# Reviewing a minibinder against the sulfurtransferase SufU

The binder covered a largely helical surface of SufU, a zinc-dependent sulfurtransferase. Part of that surface came from the target's N-terminal helix and part from helices and loops near its C-terminus, with nonpolar side chains in the middle and charged ones around the rim. All structures and binding outcomes here were computational predictions, not experimental measurements.

Target sequence: MNDLRDLYQEVLLDHSKRPRNFGVLADADHQAVGHNPLCGDKVVVYLRMDGDRIADIRFQGQGCAVSQASASMMTESVKGKTRAEAEALFKRFHELLTGTAGPETVSELGKLAIFAGVRKYPVRVKCATLAWHTLHAALARKAETVSTE

Starting binder, 93 residues: SEEEEALYEFYAFLAIFNALRKDEGLSREKMERYIGAFIRFAAKSSLRRELVKRFYREFKRMGDEEVLEILVRLMREEEGMSREELERILRED

Backbone model:
């Protein structure tokens, strides 16, 4: 048993049970929907952009604790950042999940480092990255009237 | 390798611990639990001396006397290292 794992679990459960920035953003000017067909996770990311910066961000979704916690932490981490800064952070997070992150990369991730153990479980890696891929899509899209199909 | 995994886990722990202290604050009791968990993790590692030294250096550089006090006390109490070994590690810093 890894003596540190219980500590990581506490942080993960906090964010999955009490997600930050959860809900609809009424004045969103970008949004996207992401799906993970393997586990049924679904996430919607809403952005309000101020030029190249993410002025506000919210998310809605349903899924496993890993996907919910990752979405919650993603929104905290990218609020106020430029598109380039958010993309760089996603790249660092991906390096963590593939086991290729160096010490400085891990340090720069802060609380996101709780996901280090996920790299051993490919299905969980997809859960952990869903919100980030959805953010990437949302940054490329303007909000539009959506008709569910 | 086993050593690469231990360093990976150490850097993850350090990042998480620092972030929790900065963003949310940690009670003395939680700090003792977290530092205790680190000590037990390190004691099971072939890199235990190096991990303890890296932890000590980080918080000494930051001037965080509370974390250092907890580390030194728990190192002695957990019996993962001899008194001589602990003194040697701290002196090499």
């Amino acid at each position: 048993m890894n003596d540190l794992r219980d500590l990581y679990q506490e942080v993960l459960l906090d964010h999955s049970k009490r997600p930050r920035n959860f809900g609809v953003l009424a004045d969103a000017d970008h949004q996207a929907v992401g799906h993970n067909p393997l586990c049924g996770d679904k996430v919607v990311v809403y952005l309000r952009m101020d030029g190249d910066r993410i002025a506000d961000i919210r998310f809605q979704g349903q899924g496993c604790a890993v996907s919910q916690a990752s979405a919650s932490m993603m929104t905290e981490s990218v609020k106020g950042k430029t598109r380039a800064e958010a993309e760089a952070l996603f790249k660092r997070f991906h390096e963590l999940l593939t086991g290729t992150a160096g010490p400085e990369t891990v340090s720069e991730l802060g609380k996101l480092a709780i996901f280090a153990g996920v790299r051993k479980y490919p299905v969980r890696v997809k859960c952990a990255t869903l919100a980030w891929h959805t953010l990437h899509a949302a940054l490329a899209r303007k909000a539009e009237t959506v008709s569910t199909e | 390798s086993e050593e690469e995994e231990a360093l990976y886990e150490f850097y993850a722990f350090l990042a998480i611990f620092n972030a929790l202290r900065k963003d949310e604050g940690l009670s003395r009791e939680k700090m003792e639990r977290y530092i205790g968990a680190f000590i037990r993790f390190a004691a099971k590692s072939s890199l235990r001396r190096e991990l303890v030294k890296r932890f000590y250096r980080e918080f000494k550089r930051m001037g965080d006397e509370e974390v250092l006090e907890i580390l030194v006390r728990l190192m002695r109490e957990e019996e993962g290292m001899s008194r001589e070994e602990l003194e040697r590690i701290l002196r090499e810093d």

The binder's first helix ran from the target's Leu96 and Arg119, past Val106, Ala113 and Ile114, to Lys111. Its second helix lay against the target's Asp3, Leu4, Leu7 and Glu10. Each mutant was made from, and compared with, the current lead, which at first was the starting binder. Mutations always refer to binder positions.

## 1. A19L and D23E

A19L with D23E was strongly disfavored by the calculation. The binder's Ala19 had sat against the target's Gly110 and Lys111, whereas leucine reached only the lysine, and Glu23 did not keep the aspartate's salt bridge to it. A glycine in a helix lets a partner approach closely, so leucine may have been too bulky here, though its effect was not isolated.

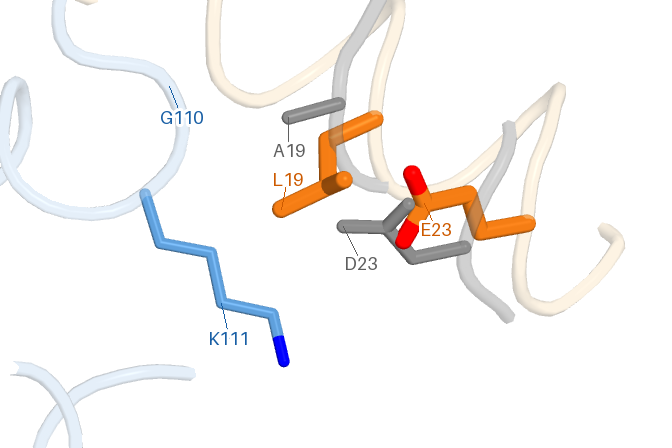
A19L and D23E beside the target's Gly110 and Lys111, with old side chains in gray, new ones in orange and target residues in blue. Only one of the repeated predictions is pictured each time, with dashes for its possible hydrogen bonds; some don't hold up in repeat predictions, and the text doesn't count them.

## 2. E5L, Y11K, I16A and F38Y

With E5L, Y11K, I16A and F38Y, computed binding went down. The binder's Ile16 had packed against the target's Tyr8, Ala113 and Ile114, but alanine only grazed that region, probably leaving it underfilled. Leu5 gave up a salt bridge to the target's Arg119. Lys11 still lay on the target's Pro103, and position 38 remained peripheral.

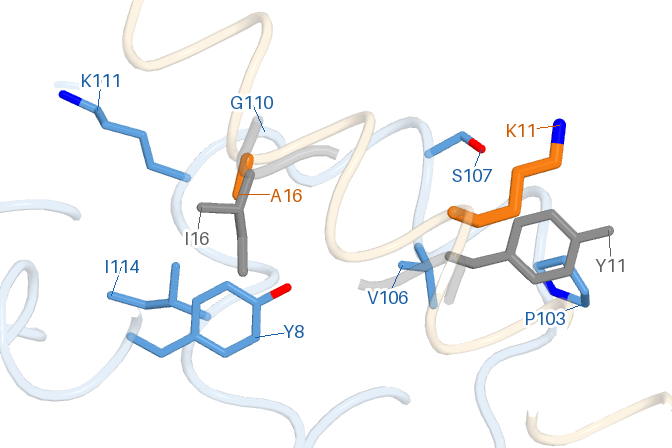
I16A and Y11K with the target's Tyr8, Pro103, Val106 and Ile114.

## 3. E5I and R33I

E5I and R33I together left predicted binding about the same. They removed the binder's salt bridges to the target's Arg119 and Glu10, respectively. However, Ile33 packed against the target's Asn2 and Leu7, while the binder's Lys30 took over the pairing with Glu10. Either the original bridges contributed little or the new contacts made up for them.

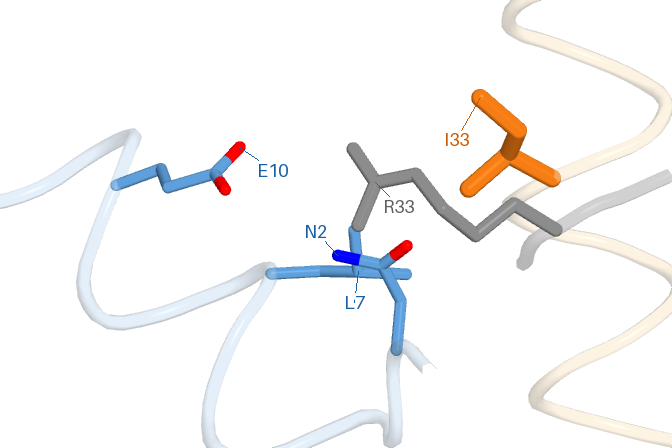
R33I among the target's Asn2, Leu7 and Glu10.

## 4. R33F and R40T

The mutant carrying R33F and R40T was predicted to bind more weakly. The binder's two arginines had paired with the target's Glu10 and Asp3, and their replacements merely brushed its Asn2. The binder's Lys44 also lost its bridge to Asp3. Unlike the isoleucine before it, Phe33 found no real packing, so these charge pairs seem to have gone with little local compensation.

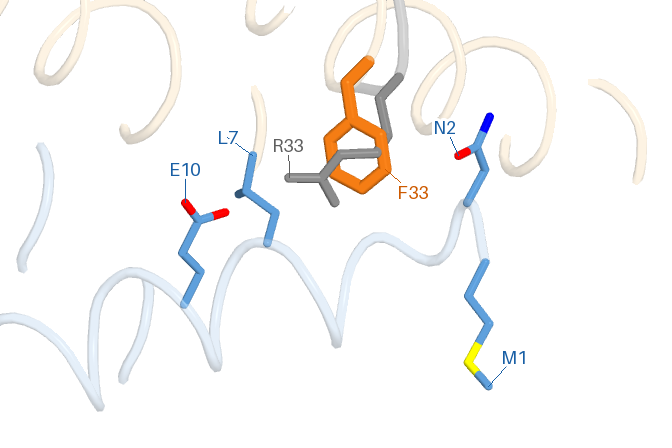
R33F near the target's Met1, Asn2, Leu7 and Glu10.

## 5. A12P, A15L, Y34F and A37R

Combining A12P, A15L, Y34F and A37R was computed to be highly unfavorable. The complex could not be modelled with confidence, so the new contacts were unknown. In the current lead, Ala15 rested on the target's Val106 and Ser107, Tyr34 met its Leu7, and Ala12 and Ala37 made glancing contact. Proline could have strained the first helix, and leucine or arginine could have crowded the interface.

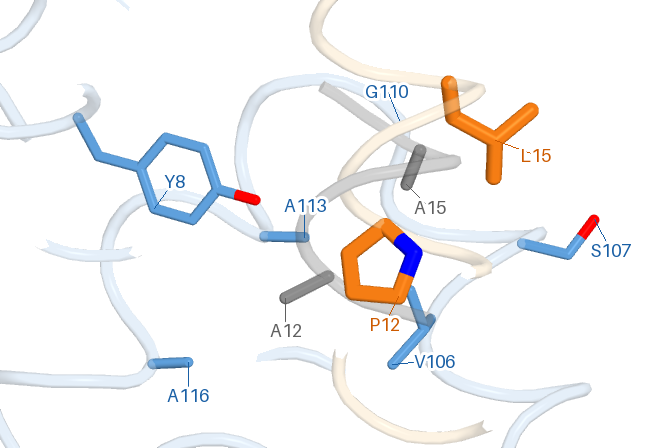
A12P and A15L with the target's Tyr8, Val106, Ser107 and Ala113.

## 6. Y8F, A12L, I16P and D23A

The calculation disfavored the combination of Y8F, A12L, I16P and D23A. The binder's Tyr8 had hydrogen-bonded to the backbone of the target's Leu96 and packed broadly around it; phenylalanine, lacking the hydroxyl, met only Val106 and Arg119. Leu12 gained packing on the target's Val106 and Ala116, but Ala23 lost the bridge to its Lys111. Pro16 kept the isoleucine's partners, although a proline cannot donate the backbone hydrogen bond that a helix needs.

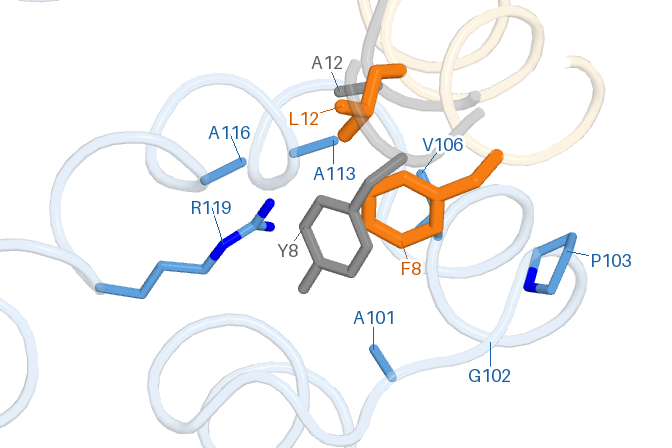
Y8F and A12L with the target's Val106, Ala113, Ala116 and Arg119.

## 7. A15S, L20E, R33H and F41W

Computed binding hardly moved with A15S, L20E, R33H and F41W. Each replacement kept a foothold. The binder's Ser15 stayed small and added hydrogen bonds to the target's backbone at Val106, Ser107 and Gly110. Glu20 still lay against the target's Lys111, His33 replaced the salt bridge to its Glu10 with a hydrogen bond, and Trp41 covered its Leu4 as phenylalanine had.

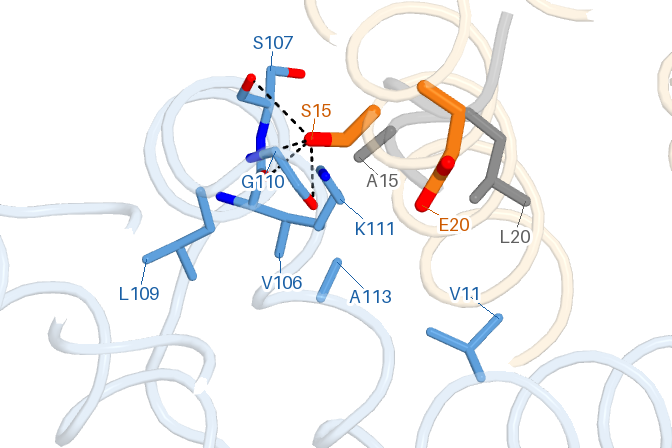
A15S and L20E beside the target's Val11, Val106, Ser107, Gly110 and Lys111.

## 8. Y8W and A37M

Y8W with A37M was neither favored nor disfavored by the calculation. The binder's Trp8 lacked the tyrosine's hydrogen bond to the target's Leu96, but spread across Leu96, Pro103, Val106 and Ala116. Met37 reached the target's Leu7, which alanine had only skimmed. The broad indole ring appeared to be an acceptable substitute for tyrosine on this mostly nonpolar patch.

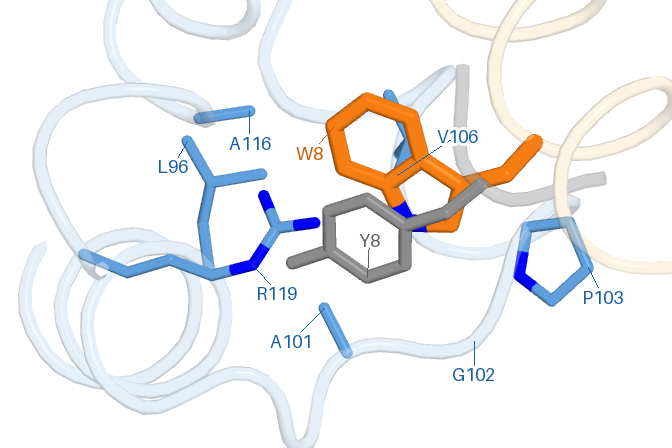
Y8W against the target's Leu96, Pro103, Val106, Ala116 and Arg119.

## 9. A12P and E24L

Introducing A12P and E24L lowered computed binding. The binder's Pro12 packed more fully than alanine against the target's Val106, Ala113 and Ala116, yet the binder's nearby Tyr8 lost its packing on the target's Leu96 and Ala101. Leu24 also forfeited a salt bridge to the target's Lys111. Helix distortion, the lost charge pair or both may have outweighed the added packing.

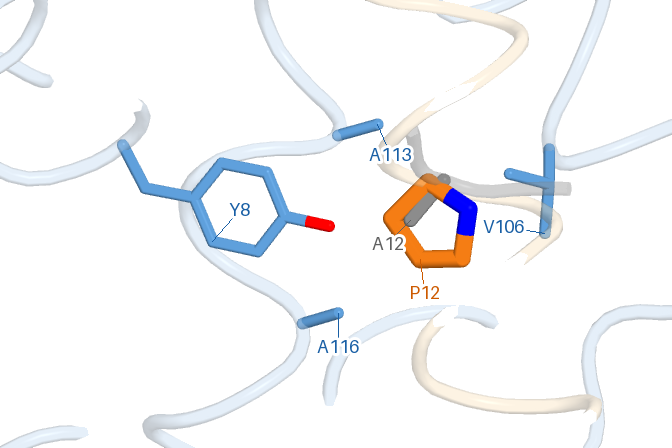
A12P facing the target's Tyr8, Val106, Ala113 and Ala116.

## 10. Y8H, A12D, I16Q and R40Q

The set Y8H, A12D, I16Q and R40Q was predicted to bind far more weakly, and no reliable arrangement of the complex emerged. Binder positions 8, 12 and 16 formed a stripe along the first helix, facing nonpolar target residues such as Leu96, Val106 and Ile114. Burying polar or charged groups there would probably cost hydration with little in return. Gln40 also lacked the charge that had paired with the target's Asp3.

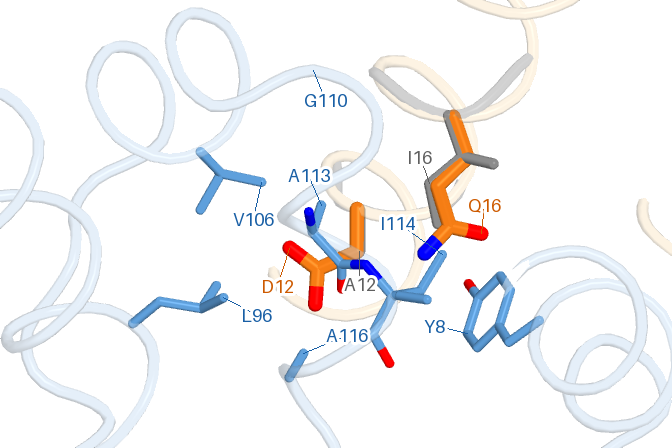
I16Q and A12D, laid onto the earlier design's pose, near the target's Tyr8, Val106, Ala113 and Ile114.

## 11. I16V

I16V was favored by the calculation, and this mutant became the current lead. The binder's Val16 packed against the same target residues as isoleucine: Tyr8, Ala113 and Ile114. The gain belonged to this single mutation, but the contacts did not explain it. One inference is that valine, a carbon smaller, fitted more easily while still filling space that alanine had left open.

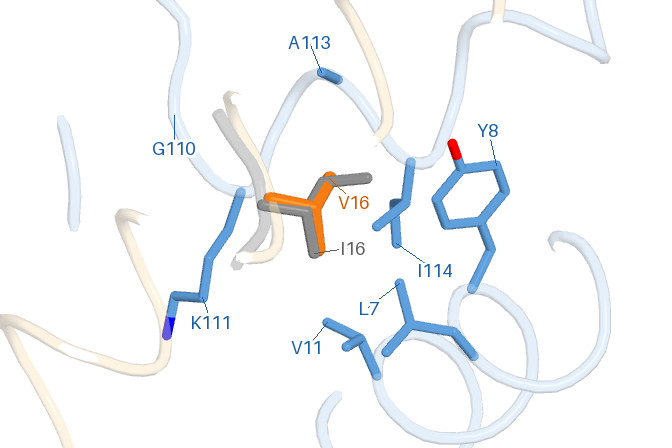
I16V among the target's Tyr8, Val11, Ala113 and Ile114.

## 12. E5Y, Y8T, A12Y and F13I

Predicted binding weakened with E5Y, Y8T, A12Y and F13I, and the binder shifted on the target. Its Thr8 made no lasting contact, and Tyr5 lost the bridge to the target's Arg119. Ile13 kept the target's Leu4 but not Leu7. Tyr12 packed on the target's Tyr8, Ala113 and Ala116 and hydrogen-bonded to the Ala113 backbone, which evidently did not offset the losses.

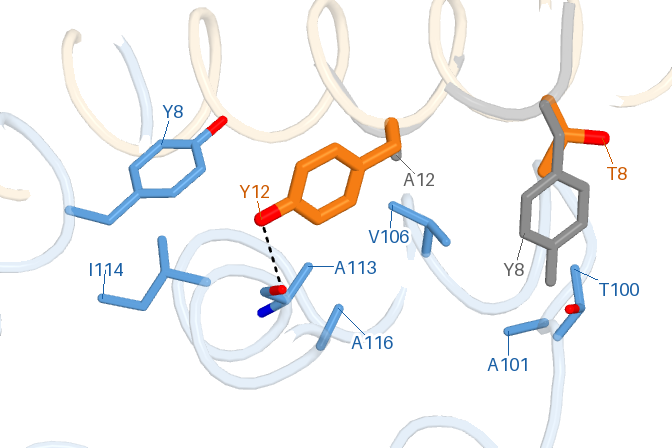
Y8T and A12Y, with the old binder laid onto the new pose, near the target's Tyr8, Ala101, Ala113 and Ala116.

## 13. E9R, A12S, A37I and F41P

Computed binding fell sharply for E9R, A12S, A37I and F41P. In the current lead, Glu9 paired with the target's Arg119; arginine reversed that charge and lay against the target's Met1 instead. Pro41 abandoned the phenylalanine's packing on the target's Asn2 and Leu4 and may have disturbed the second helix. Ser12 stayed in light contact, while Ile37 added packing on the target's Asp3 and Leu4.

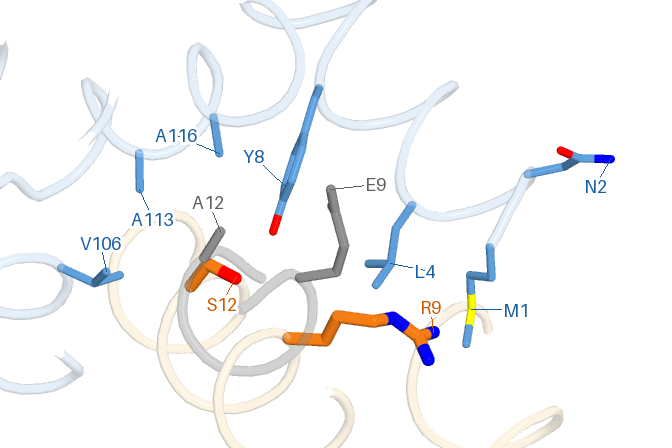
E9R and A12S with the target's Met1, Leu4, Tyr8 and Val106.

## 14. Y8E and Y34I

The pair Y8E and Y34I was computed to be unfavorable. The binder's Glu8 traded the tyrosine's packing and hydrogen bond for a salt bridge to the target's Arg119, while the binder's Glu5 and Glu9 lost their own bridges to it. Ile34 kept the target's Leu7 but dropped a hydrogen bond to its Glu10. Changing which acid met the arginine was probably poor compensation for losing the ring.

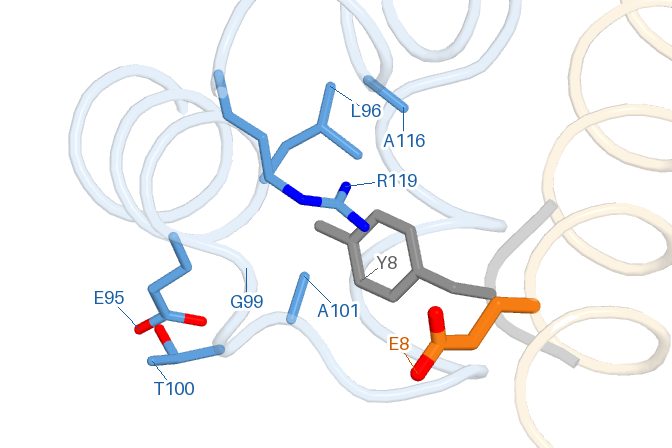
Y8E beside the target's Leu96, Ala101, Ala116 and Arg119.

## 15. Y8W, A12I, D23E and F41M

With Y8W, A12I, D23E and F41M, the binder was predicted to bind more tightly, and all four mutations entered the current lead. Ile12 packed against the target's Tyr8, Val106, Ala113 and Ala116, which alanine had scarcely reached. Trp8 covered the target's Leu96, Gly99, Ala116 and Arg119 and hydrogen-bonded to its Ala101 backbone. Glu23 bridged to the target's Lys111, which Asp23 had stopped engaging steadily, and Met41 retained contact with its Leu4.

Filling the space at position 12 was a plausible contributor, but no mutation could be credited alone. The predicted gain came despite lost salt bridges from the binder's Glu9 and Lys44.

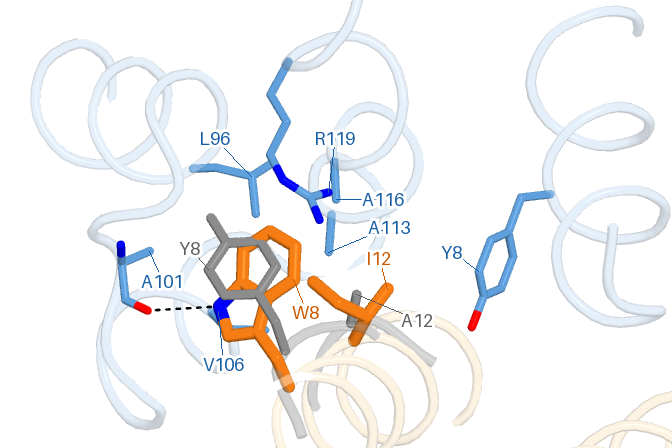
Y8W and A12I against the target's Tyr8, Leu96, Val106, Ala113 and Ala116.

## 16. Y11F and K30E

Computed binding went up with Y11F and K30E, and both were carried into the current lead. The binder's Phe11 lay on the target's Pro103 just as tyrosine had, and position 30 had no lasting contact before or after. Elsewhere, the binder's Arg33 gained a hydrogen bond to the target's Asn2. Aromatic rings stack well on proline, but the contacts left the improvement largely unexplained.

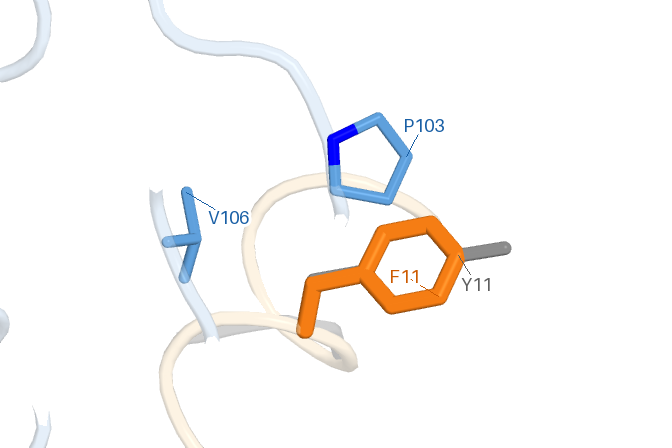
Y11F next to the target's Pro103 and Val106.

## 17. F11L and A37S

F11L combined with A37S was predicted to bind much more weakly. The binder's Leu11 still touched the target's Pro103, though without a flat ring to lay on it. Ser37 exchanged contact with the target's Leu4 for Leu7, placing a hydroxyl by a nonpolar side chain. The binder's Arg33 and Arg40 both lost hydrogen bonds to the target's Asn2, although Arg40 regained its bridge to Asp3. These modest changes did not clearly account for so large a drop.

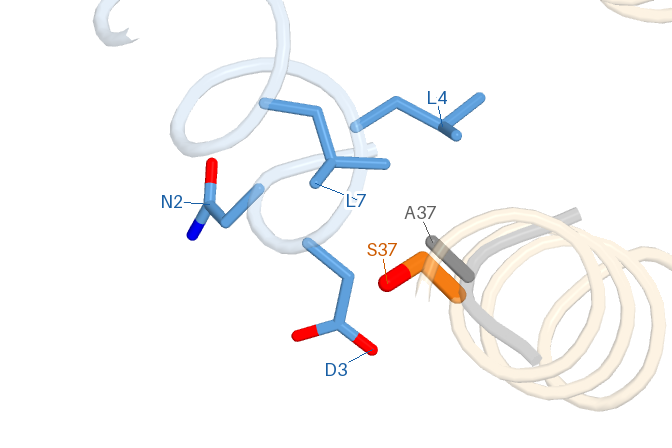
A37S among the target's Asn2, Asp3, Leu4 and Leu7.

## 18. F11A, L20K, E23D and F38L

The calculation heavily disfavored F11A, L20K, E23D and F38L together. The binder's Ala11 no longer reached the target's Pro103, and its neighbor Ile12 lost the target's Val106. Lys20 kept the leucine's contact with the target's Val11 but brought a positive charge near its Lys111. Asp23 preserved the bridge to that lysine, and position 38 stayed marginal. Losing the ring at position 11 was a likely contributor, as every mutant without one had fared worse.

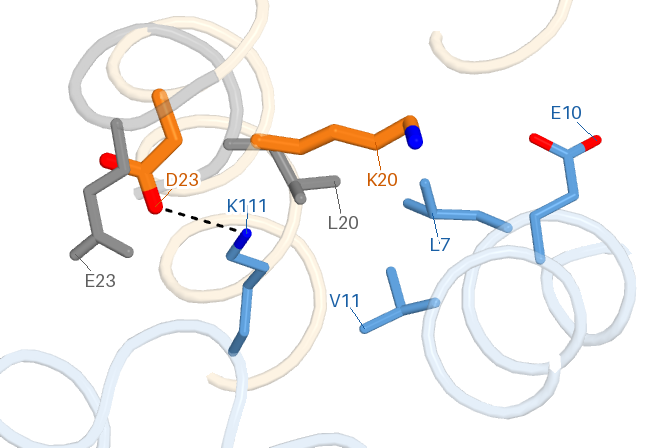
L20K and E23D with the target's Leu7, Glu10, Val11 and Lys111.

## The best design and what SufU asks of a binder

The best design was mutant 16, carrying Y8W, Y11F, A12I, I16V, D23E, K30E and F41M. It was predicted to bind far more tightly than the starting binder, and its interface was modelled with confidence.

Final sequence: SEEEEALWEFFIFLAVFNALRKEEGLSREEMERYIGAFIRMAAKSSLRRELVKRFYREFKRMGDEEVLEILVRLMREEEGMSREELERILRED

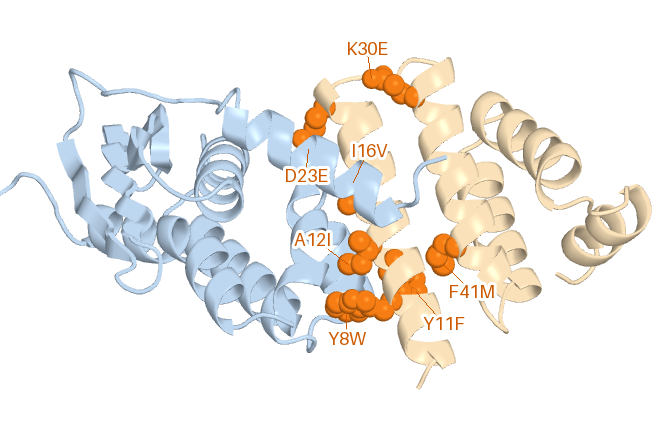
The whole final complex, with the target in pale blue, the binder in pale orange and side chains that differ from the start as orange spheres.

The predictions favored a nonpolar face on the binder's first helix. That meant tryptophan or tyrosine at position 8 over the target's Leu96 and Arg119, an aromatic ring at 11 on its Pro103, isoleucine at 12 by its Val106 and Ala116, and valine at 16 against its Tyr8, Ala113 and Ile114. Small residues at binder positions 15 and 19 suited the close approach to the target's Gly110, and acids at 23 and 24 complemented its Lys111.

On the second helix, the favored designs covered the target's Leu4 and Leu7 with Tyr34, Ala37 and phenylalanine or methionine at 41. They kept Arg33 and Arg40 near the target's polar N-terminal residues, although position 33 also tolerated isoleucine or histidine.

The predictions argued against prolines in either helix, small or charged residues at 8, polar residues at 12 and 16, loss of the ring at 11, and bulk at 15 or 19. Most of these preferences were inferred from mutations made in groups; only valine at position 16 was tested alone.